# A minibinder against ribosomal protein bL25

The starting design was a helical minibinder of 94 residues, which rested helices 3, 5 and 6 against strands, loops and a positively charged helix of its target. That target was the large ribosomal subunit protein bL25 (L25 domain-containing protein) from Clostridium, possibly a single domain of it.

Target sequence: MLNANKRDVKIKCRKFRNNGKATGVINRKNGDNISISVKISDLDKFLAKHGDHSDLEINLEGEVINTSIIEVQRDLLVHNAININLREI

Starting design: SEEVLRIAEEFIEVFKQEEPDLKKAYQLKQEAYKLLSSNARYAVAERVEDELSDKEVERAIEFLRKYFGVSPDDIELTSFSELLNKVFSNPKNQ

Predicted complex (target, then binder):
Amino acid sequence: MLNANKRDVKIKCRKFRNNGKATGVINRKNGDNISISVKISDLDKFLAKHGDHSDLEINLEGEVINTSIIEVQRDLLVHNAININLREI
Amino acid sequence: SEEVLRIAEEFIEVFKQEEPDLKKAYQLKQEAYKLLSSNARYAVAERVEDELSDKEVERAIEFLRKYFGVSPDDIELTSFSELLNKVFSNPKNQ
Repeated sequence: MLNANKRDVKIKCRKFRNNGKATGVINRKNGDNISISVKISDLDKFLAKHGDHSDLEINLEGEVINTSIIEVQRDLLVHNAININLREI
Repeated sequence: SEEVLRIAEEFIEVFKQEEPDLKKAYQLKQEAYKLLSSNARYAVAERVEDELSDKEVERAIEFLRKYFGVSPDDIELTSFSELLNKVFSNPKNQ
């Protein structure tokens, strides 16, 4: 399970990365999207253990959401996770 | 990497214009779709967002809404770089 926060979409994604956060989106069953941030260290550890094509339980500020990983983007040079696209299952 | 820099710089130039060149924007979007990996598309989108002022971003969002088939929900719920990356990942211009 990874802890995530809702994020203000007006804040540039690079600013989250400069503060050690990856950005992401949860595609909800009802068709709504939730923009999130997650600690890069937590996300990289999860992806190293489970791979990019696994299910991921998100604790979003106290709400637990079961997701599957659609896609991960990584930094072109360092290869840490920078963005993750999730679908609620 | 050299394609990332070129495509980003050319998109920045398009979005800095008060009346952006739509034909050029479609050309660059198709190049991003055809030539760039998912990671590279995201890098271009972030670089473009970083170089635009808030006013230029607002104008660019309206341009994407009008000409690139971007949904109102996506505009409200995602950042500009995420919106642009979605445009780059769509095989159609609209």

Binding was never measured; all structures and outcomes here are computed predictions.

Along binder helix 3, S38, N39, Y42 and A43 met the target's strands and loop around Q73 and L76, while E46, E49 and D50 faced target K12, R14 and R17. Binder L77 in helix 5 lay against target N33, and binder E82 in helix 6 formed a salt bridge with target R7.

Each mutant was made from the best design so far, called the reference, and compared with it. Edits always name binder residues.

## Helix 5 and the target strand at N33

L77S outperformed the starting design in silico. Like leucine, serine lay against target N33 and made a backbone hydrogen bond to target S35, but it also hydrogen-bonded to N33, as binder D74 now did. A small hydroxyl side chain probably suited this polar neighbor better than a hydrocarbon. The mutant became the reference.

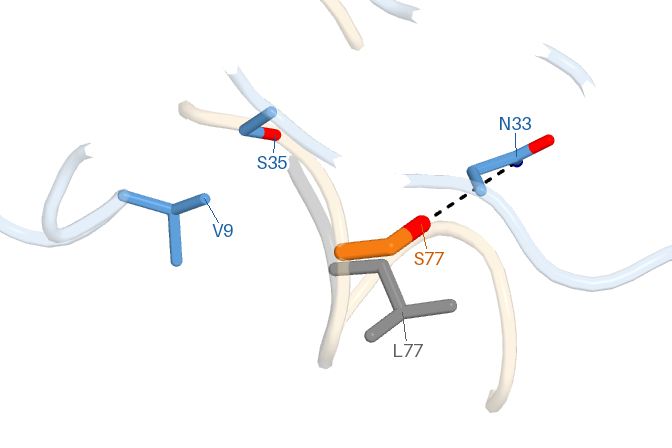
L77S with target V9, N33 and S35; in close-ups the old side chain is gray, the new one orange and target residues blue. The close-ups each come from a single predicted structure, whose polar contacts are dashed; only those that persist from model to model count as bonds in the text.

## Helix 3 and the basic patch

E49Y/D50S was a far poorer predicted binder and was dropped. E49 had leaned on target K12 and hydrogen-bonded to it through the backbone, while D50 had formed a salt bridge with target R14. The mutant could not be placed reliably. Removing negative charge beside a basic patch is a plausible cause, though neither edit can be blamed alone.

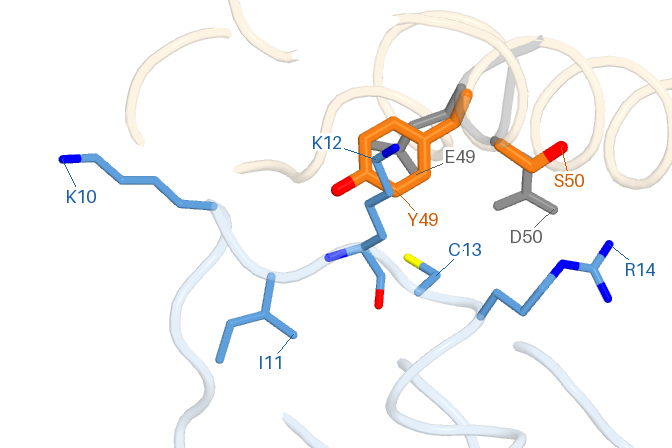
E49Y/D50S laid onto the reference pose, with target K10, I11, K12, C13 and R14.

With E46L, predicted affinity fell. In the reference, E46 formed salt bridges with target R14 and R17, whereas the leucine mutant's pose was uncertain. Leucine cannot pair with an arginine's charge, which likely explains the loss. E46 stayed.

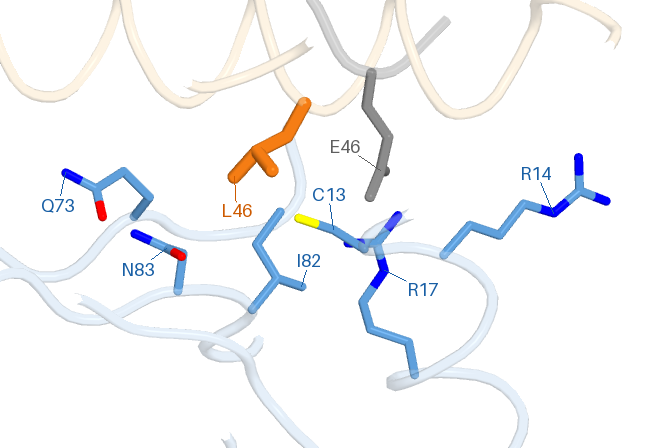
E46L with target C13, R14, R17, Q73, I82 and N83.

## Charged and polar positions on helices 3, 5 and 6

E76H left predicted affinity about the same and was not kept. Glutamate and histidine each only grazed target V9, so there was apparently little to gain or lose at this helix 5 position.

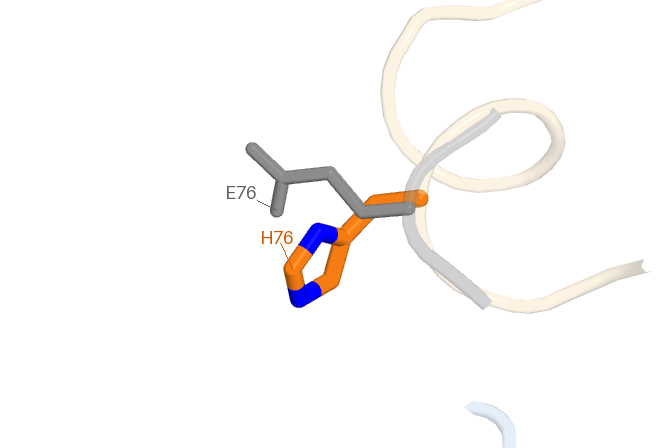
E76H, with no target residue near enough to draw.

D50E performed on a par with the reference in silico. Glutamate preserved the salt bridge to target R14 without aspartate's packing against it, and binder E49 gained a hydrogen bond to the backbone of target C13. Either length of acid seemed to serve, and D50 remained.

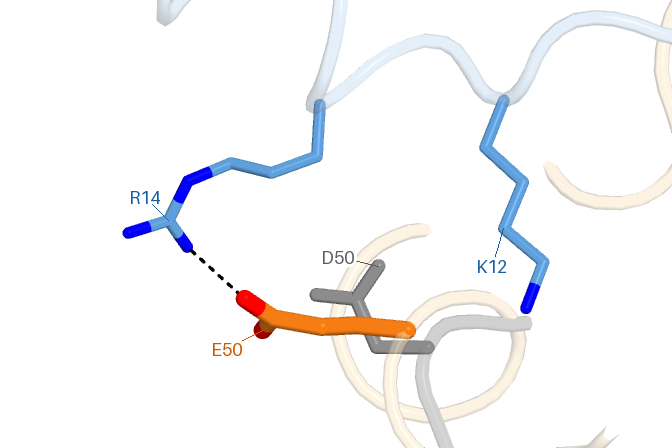
D50E with target K12 and R14.

The modelled interaction was essentially unchanged by N85E. This helix 6 asparagine had only brushed target Q73, and the glutamate sat near target E71. Like charges repel, but no clear penalty appeared, perhaps because the position was peripheral. The edit was set aside.

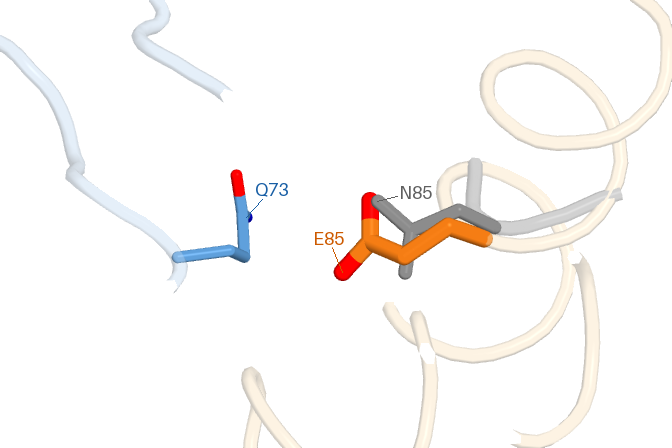
N85E with target Q73.

## Helix 3, from the strands to the arginines

N39Q was predicted to bind worse and was discarded. Asparagine had nestled against target Q73 and R74 and hydrogen-bonded to the R74 backbone; with glutamine, no dependable pose emerged. Both carry an amide, so the extra methylene may have pushed that group out of register with the target backbone.

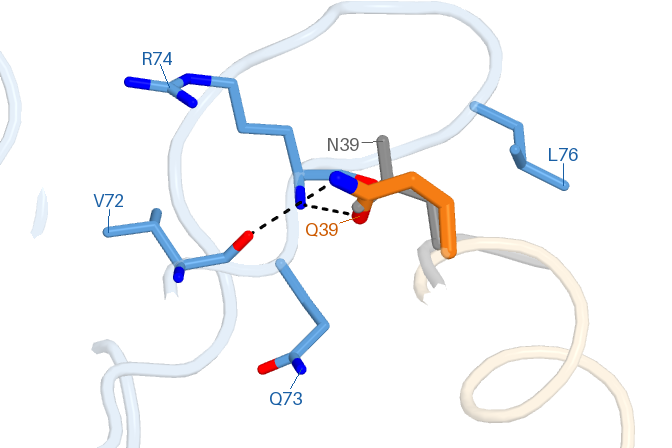
N39Q with target V72, Q73, R74 and L76.

E46H underperformed in silico. Histidine settled against target C13, giving up the salt bridges to target R14 and R17. Farther off, binder D74 and S77 lost their hydrogen bonds to target N33, and S77 its packing there. A mostly neutral ring presumably could not anchor the helix as the acid had, and the reference stood.

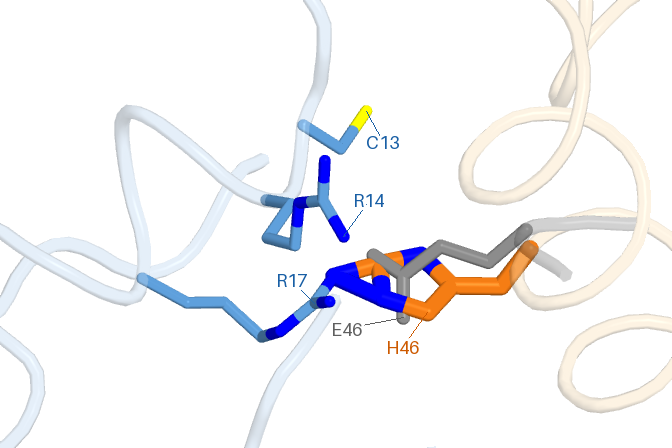
E46H with target C13, R14 and R17.

Predicted affinity fell sharply with E46R/D50Q, which was not retained. Both original acids had paired with target R14, and E46 also with target R17. The mutant's placement was unresolved. Putting a positive charge beside arginines while neutralizing a nearby acid would be expected to hurt, but each edit's share is unknown.

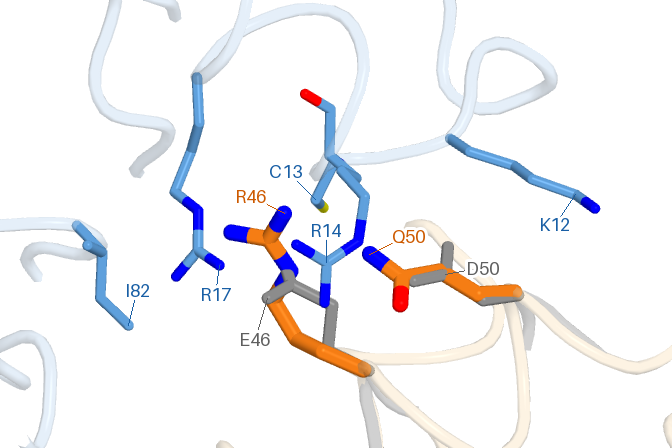
E46R/D50Q laid onto the reference pose, with target K12, C13, R14, R17 and I82.

E46K/S77T made the modelled interaction much weaker and was also dropped. It replaced both the acid facing target R14 and R17 and the serine bonded to target N33, and yielded no trustworthy pose. The earlier edits at position 46 make the charge reversal a likely contributor, although threonine's added methyl group cannot be cleared.

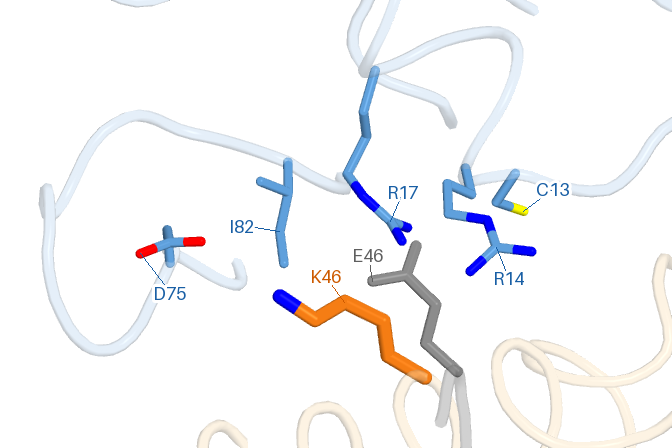
E46K with target C13, R14, R17, D75 and I82.

## The loop after helix 3 and the interface rim

L52F was predicted to bind about as well as the reference and was not adopted. Either loop residue hydrogen-bonded to target K12 through its backbone, a contact that needs no particular side chain. Binder S77 lost its hydrogen bond and packing with target N33, at no evident net cost.

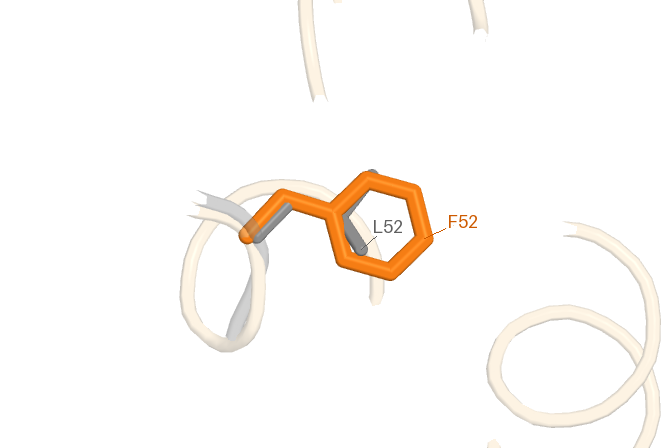
L52F, with no target residue within drawing range.

With D73K, predicted affinity rose, and the mutant became the reference. Aspartate had made no consistent target contact from this spot in helix 5, while lysine just reached target G31 and D32. Swapping a negative charge for a positive one near D32 may have improved the electrostatics, since such light contact explains little by itself.

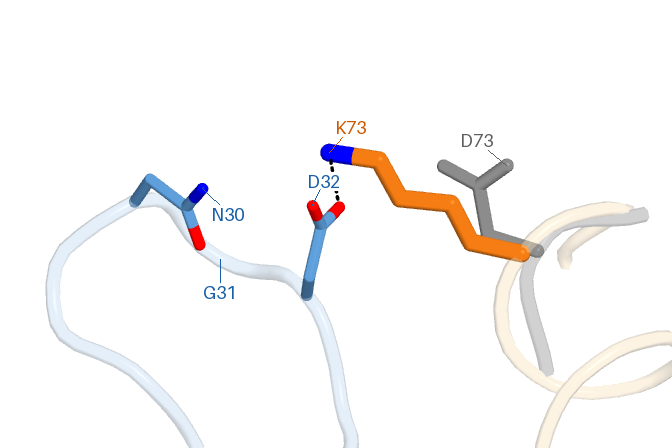
D73K with target N30, G31 and D32.

S81A was a better predicted binder and was carried forward. Serine and alanine both only skimmed target C13, so the contacts do not account for the gain. Alanine favors helices more than serine does and may have steadied helix 6.

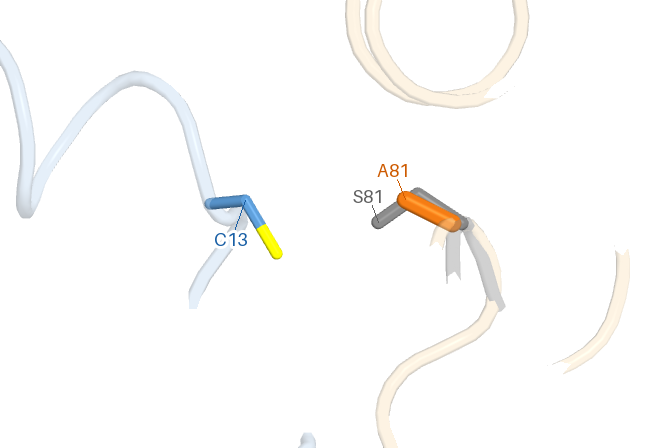
S81A with target C13.

## Helix 3 beside target K12

E49A was predicted to bind far worse, so E49 stayed. Alanine kept the backbone hydrogen bond to target K12 but lost glutamate's packing against that lysine and its hydrogen bond to the backbone of target C13. Binder E46 also lost its salt bridge to target R14 and its packing on target R17, and binder K73 came away from target G31. The glutamate side chain thus seemed to help seat its neighbors as well.

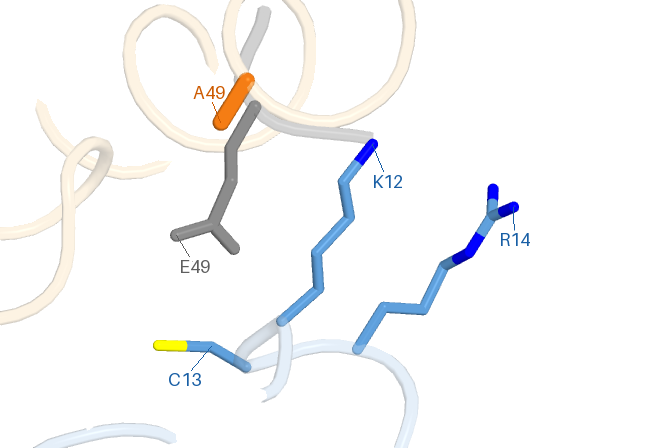
E49A with target K12, C13 and R14.

## The strand face and the binder loop

The modelled interaction got stronger with S38N/E82Q, and both edits entered the reference. S38 had hydrogen-bonded to target E71 and Q73; N38 bonded to Q73, packed against it and reached the backbone of target V72. Q82 exchanged the salt bridge with target R7 for hydrogen bonds to target R7 and N83. Binder S79 gained contact with target V9, while binder E46 stopped packing against target R17. Amides both donate and accept hydrogen bonds, which may suit this polar surface, but neither edit was tested alone.

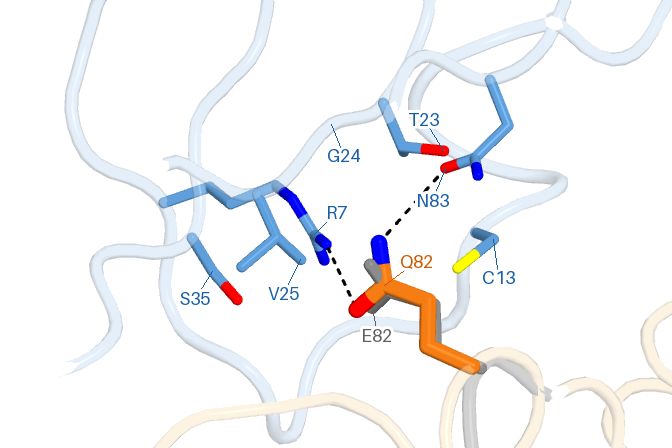
E82Q with target R7, C13, T23, G24, V25, S35 and N83.

L52I made no appreciable difference to predicted affinity, and leucine stayed. The backbone hydrogen bond to target K12 persisted, although binder D50 lost its own. As with phenylalanine, the main chain appeared to matter more than the shape of the hydrophobic side chain.

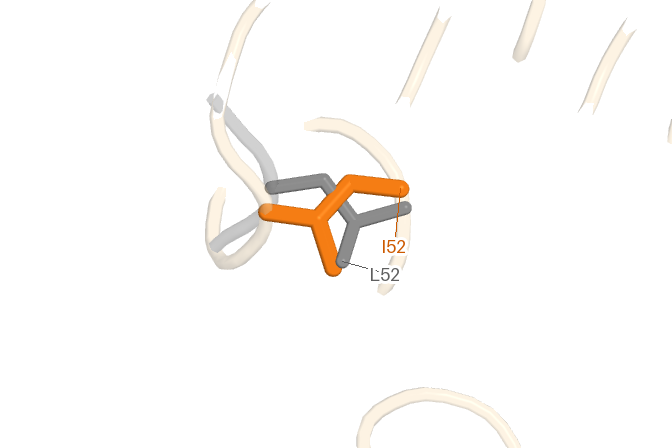
L52I, with no target residue close enough to show.

## Helix 6 near target C13 and V25

A81Y was a poorer predicted binder and was rejected. Where alanine had hardly met target C13, tyrosine packed against it and hydrogen-bonded to target T23 and N83, and binder S79 gained a hydrogen bond to target R7. These added contacts do not explain the decline; accommodating the bulky ring may have cost more than they returned.

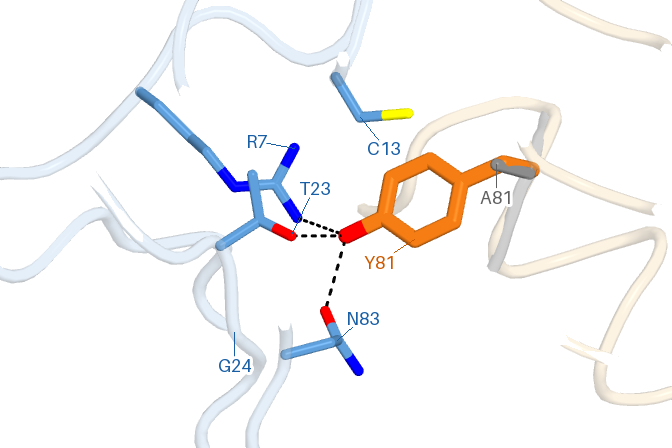
A81Y with target R7, C13, T23, G24 and N83.

Q82W roughly matched the reference in silico and was not kept. Tryptophan gave up glutamine's hydrogen bonds to target R7 and N83 and rested on target V25. Hydrophobic packing apparently offset the lost polar contacts.

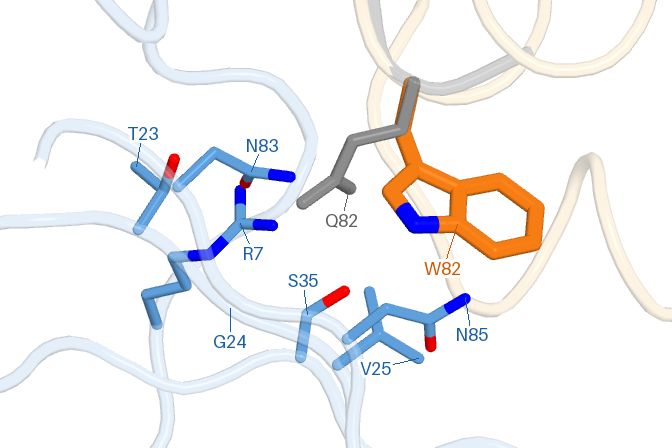
Q82W with target R7, T23, G24, V25, S35, N83 and N85.

## The whole interface

The best design overall carried S38N/D73K/L77S/S81A/E82Q. It was predicted to bind far better than the start, and its interface was modelled with confidence.

Final design: SEEVLRIAEEFIEVFKQEEPDLKKAYQLKQEAYKLLSNNARYAVAERVEDELSDKEVERAIEFLRKYFGVSPKDIESTSFAQLLNKVFSNPKNQ

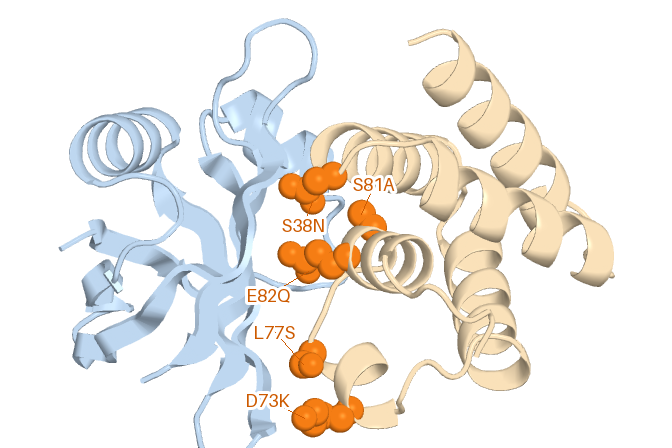
The final complex, with the target pale blue, the binder pale orange and side chains that differ from the start as orange spheres.

The predictions favor an acidic helix 3 against target K12, R14 and R17, with glutamate at binder positions 46 and 49 and either acid at 50. Against the strands, they favor asparagine at binder position 39, serine at 77, and N38 together with Q82, although tryptophan served about equally at 82. Binder Y42, hydrogen-bonded to target T23, and binder A43, against target L76, also carried the interface but were never varied.

At the rim, the predictions prefer lysine at binder position 73 and a small alanine at 81, and they tolerate the edits tried at 52, 76 and 85. They argue against neutralizing or reversing the acidic patch, lengthening the amide at 39, or placing a bulky ring at 81, even one that adds contacts.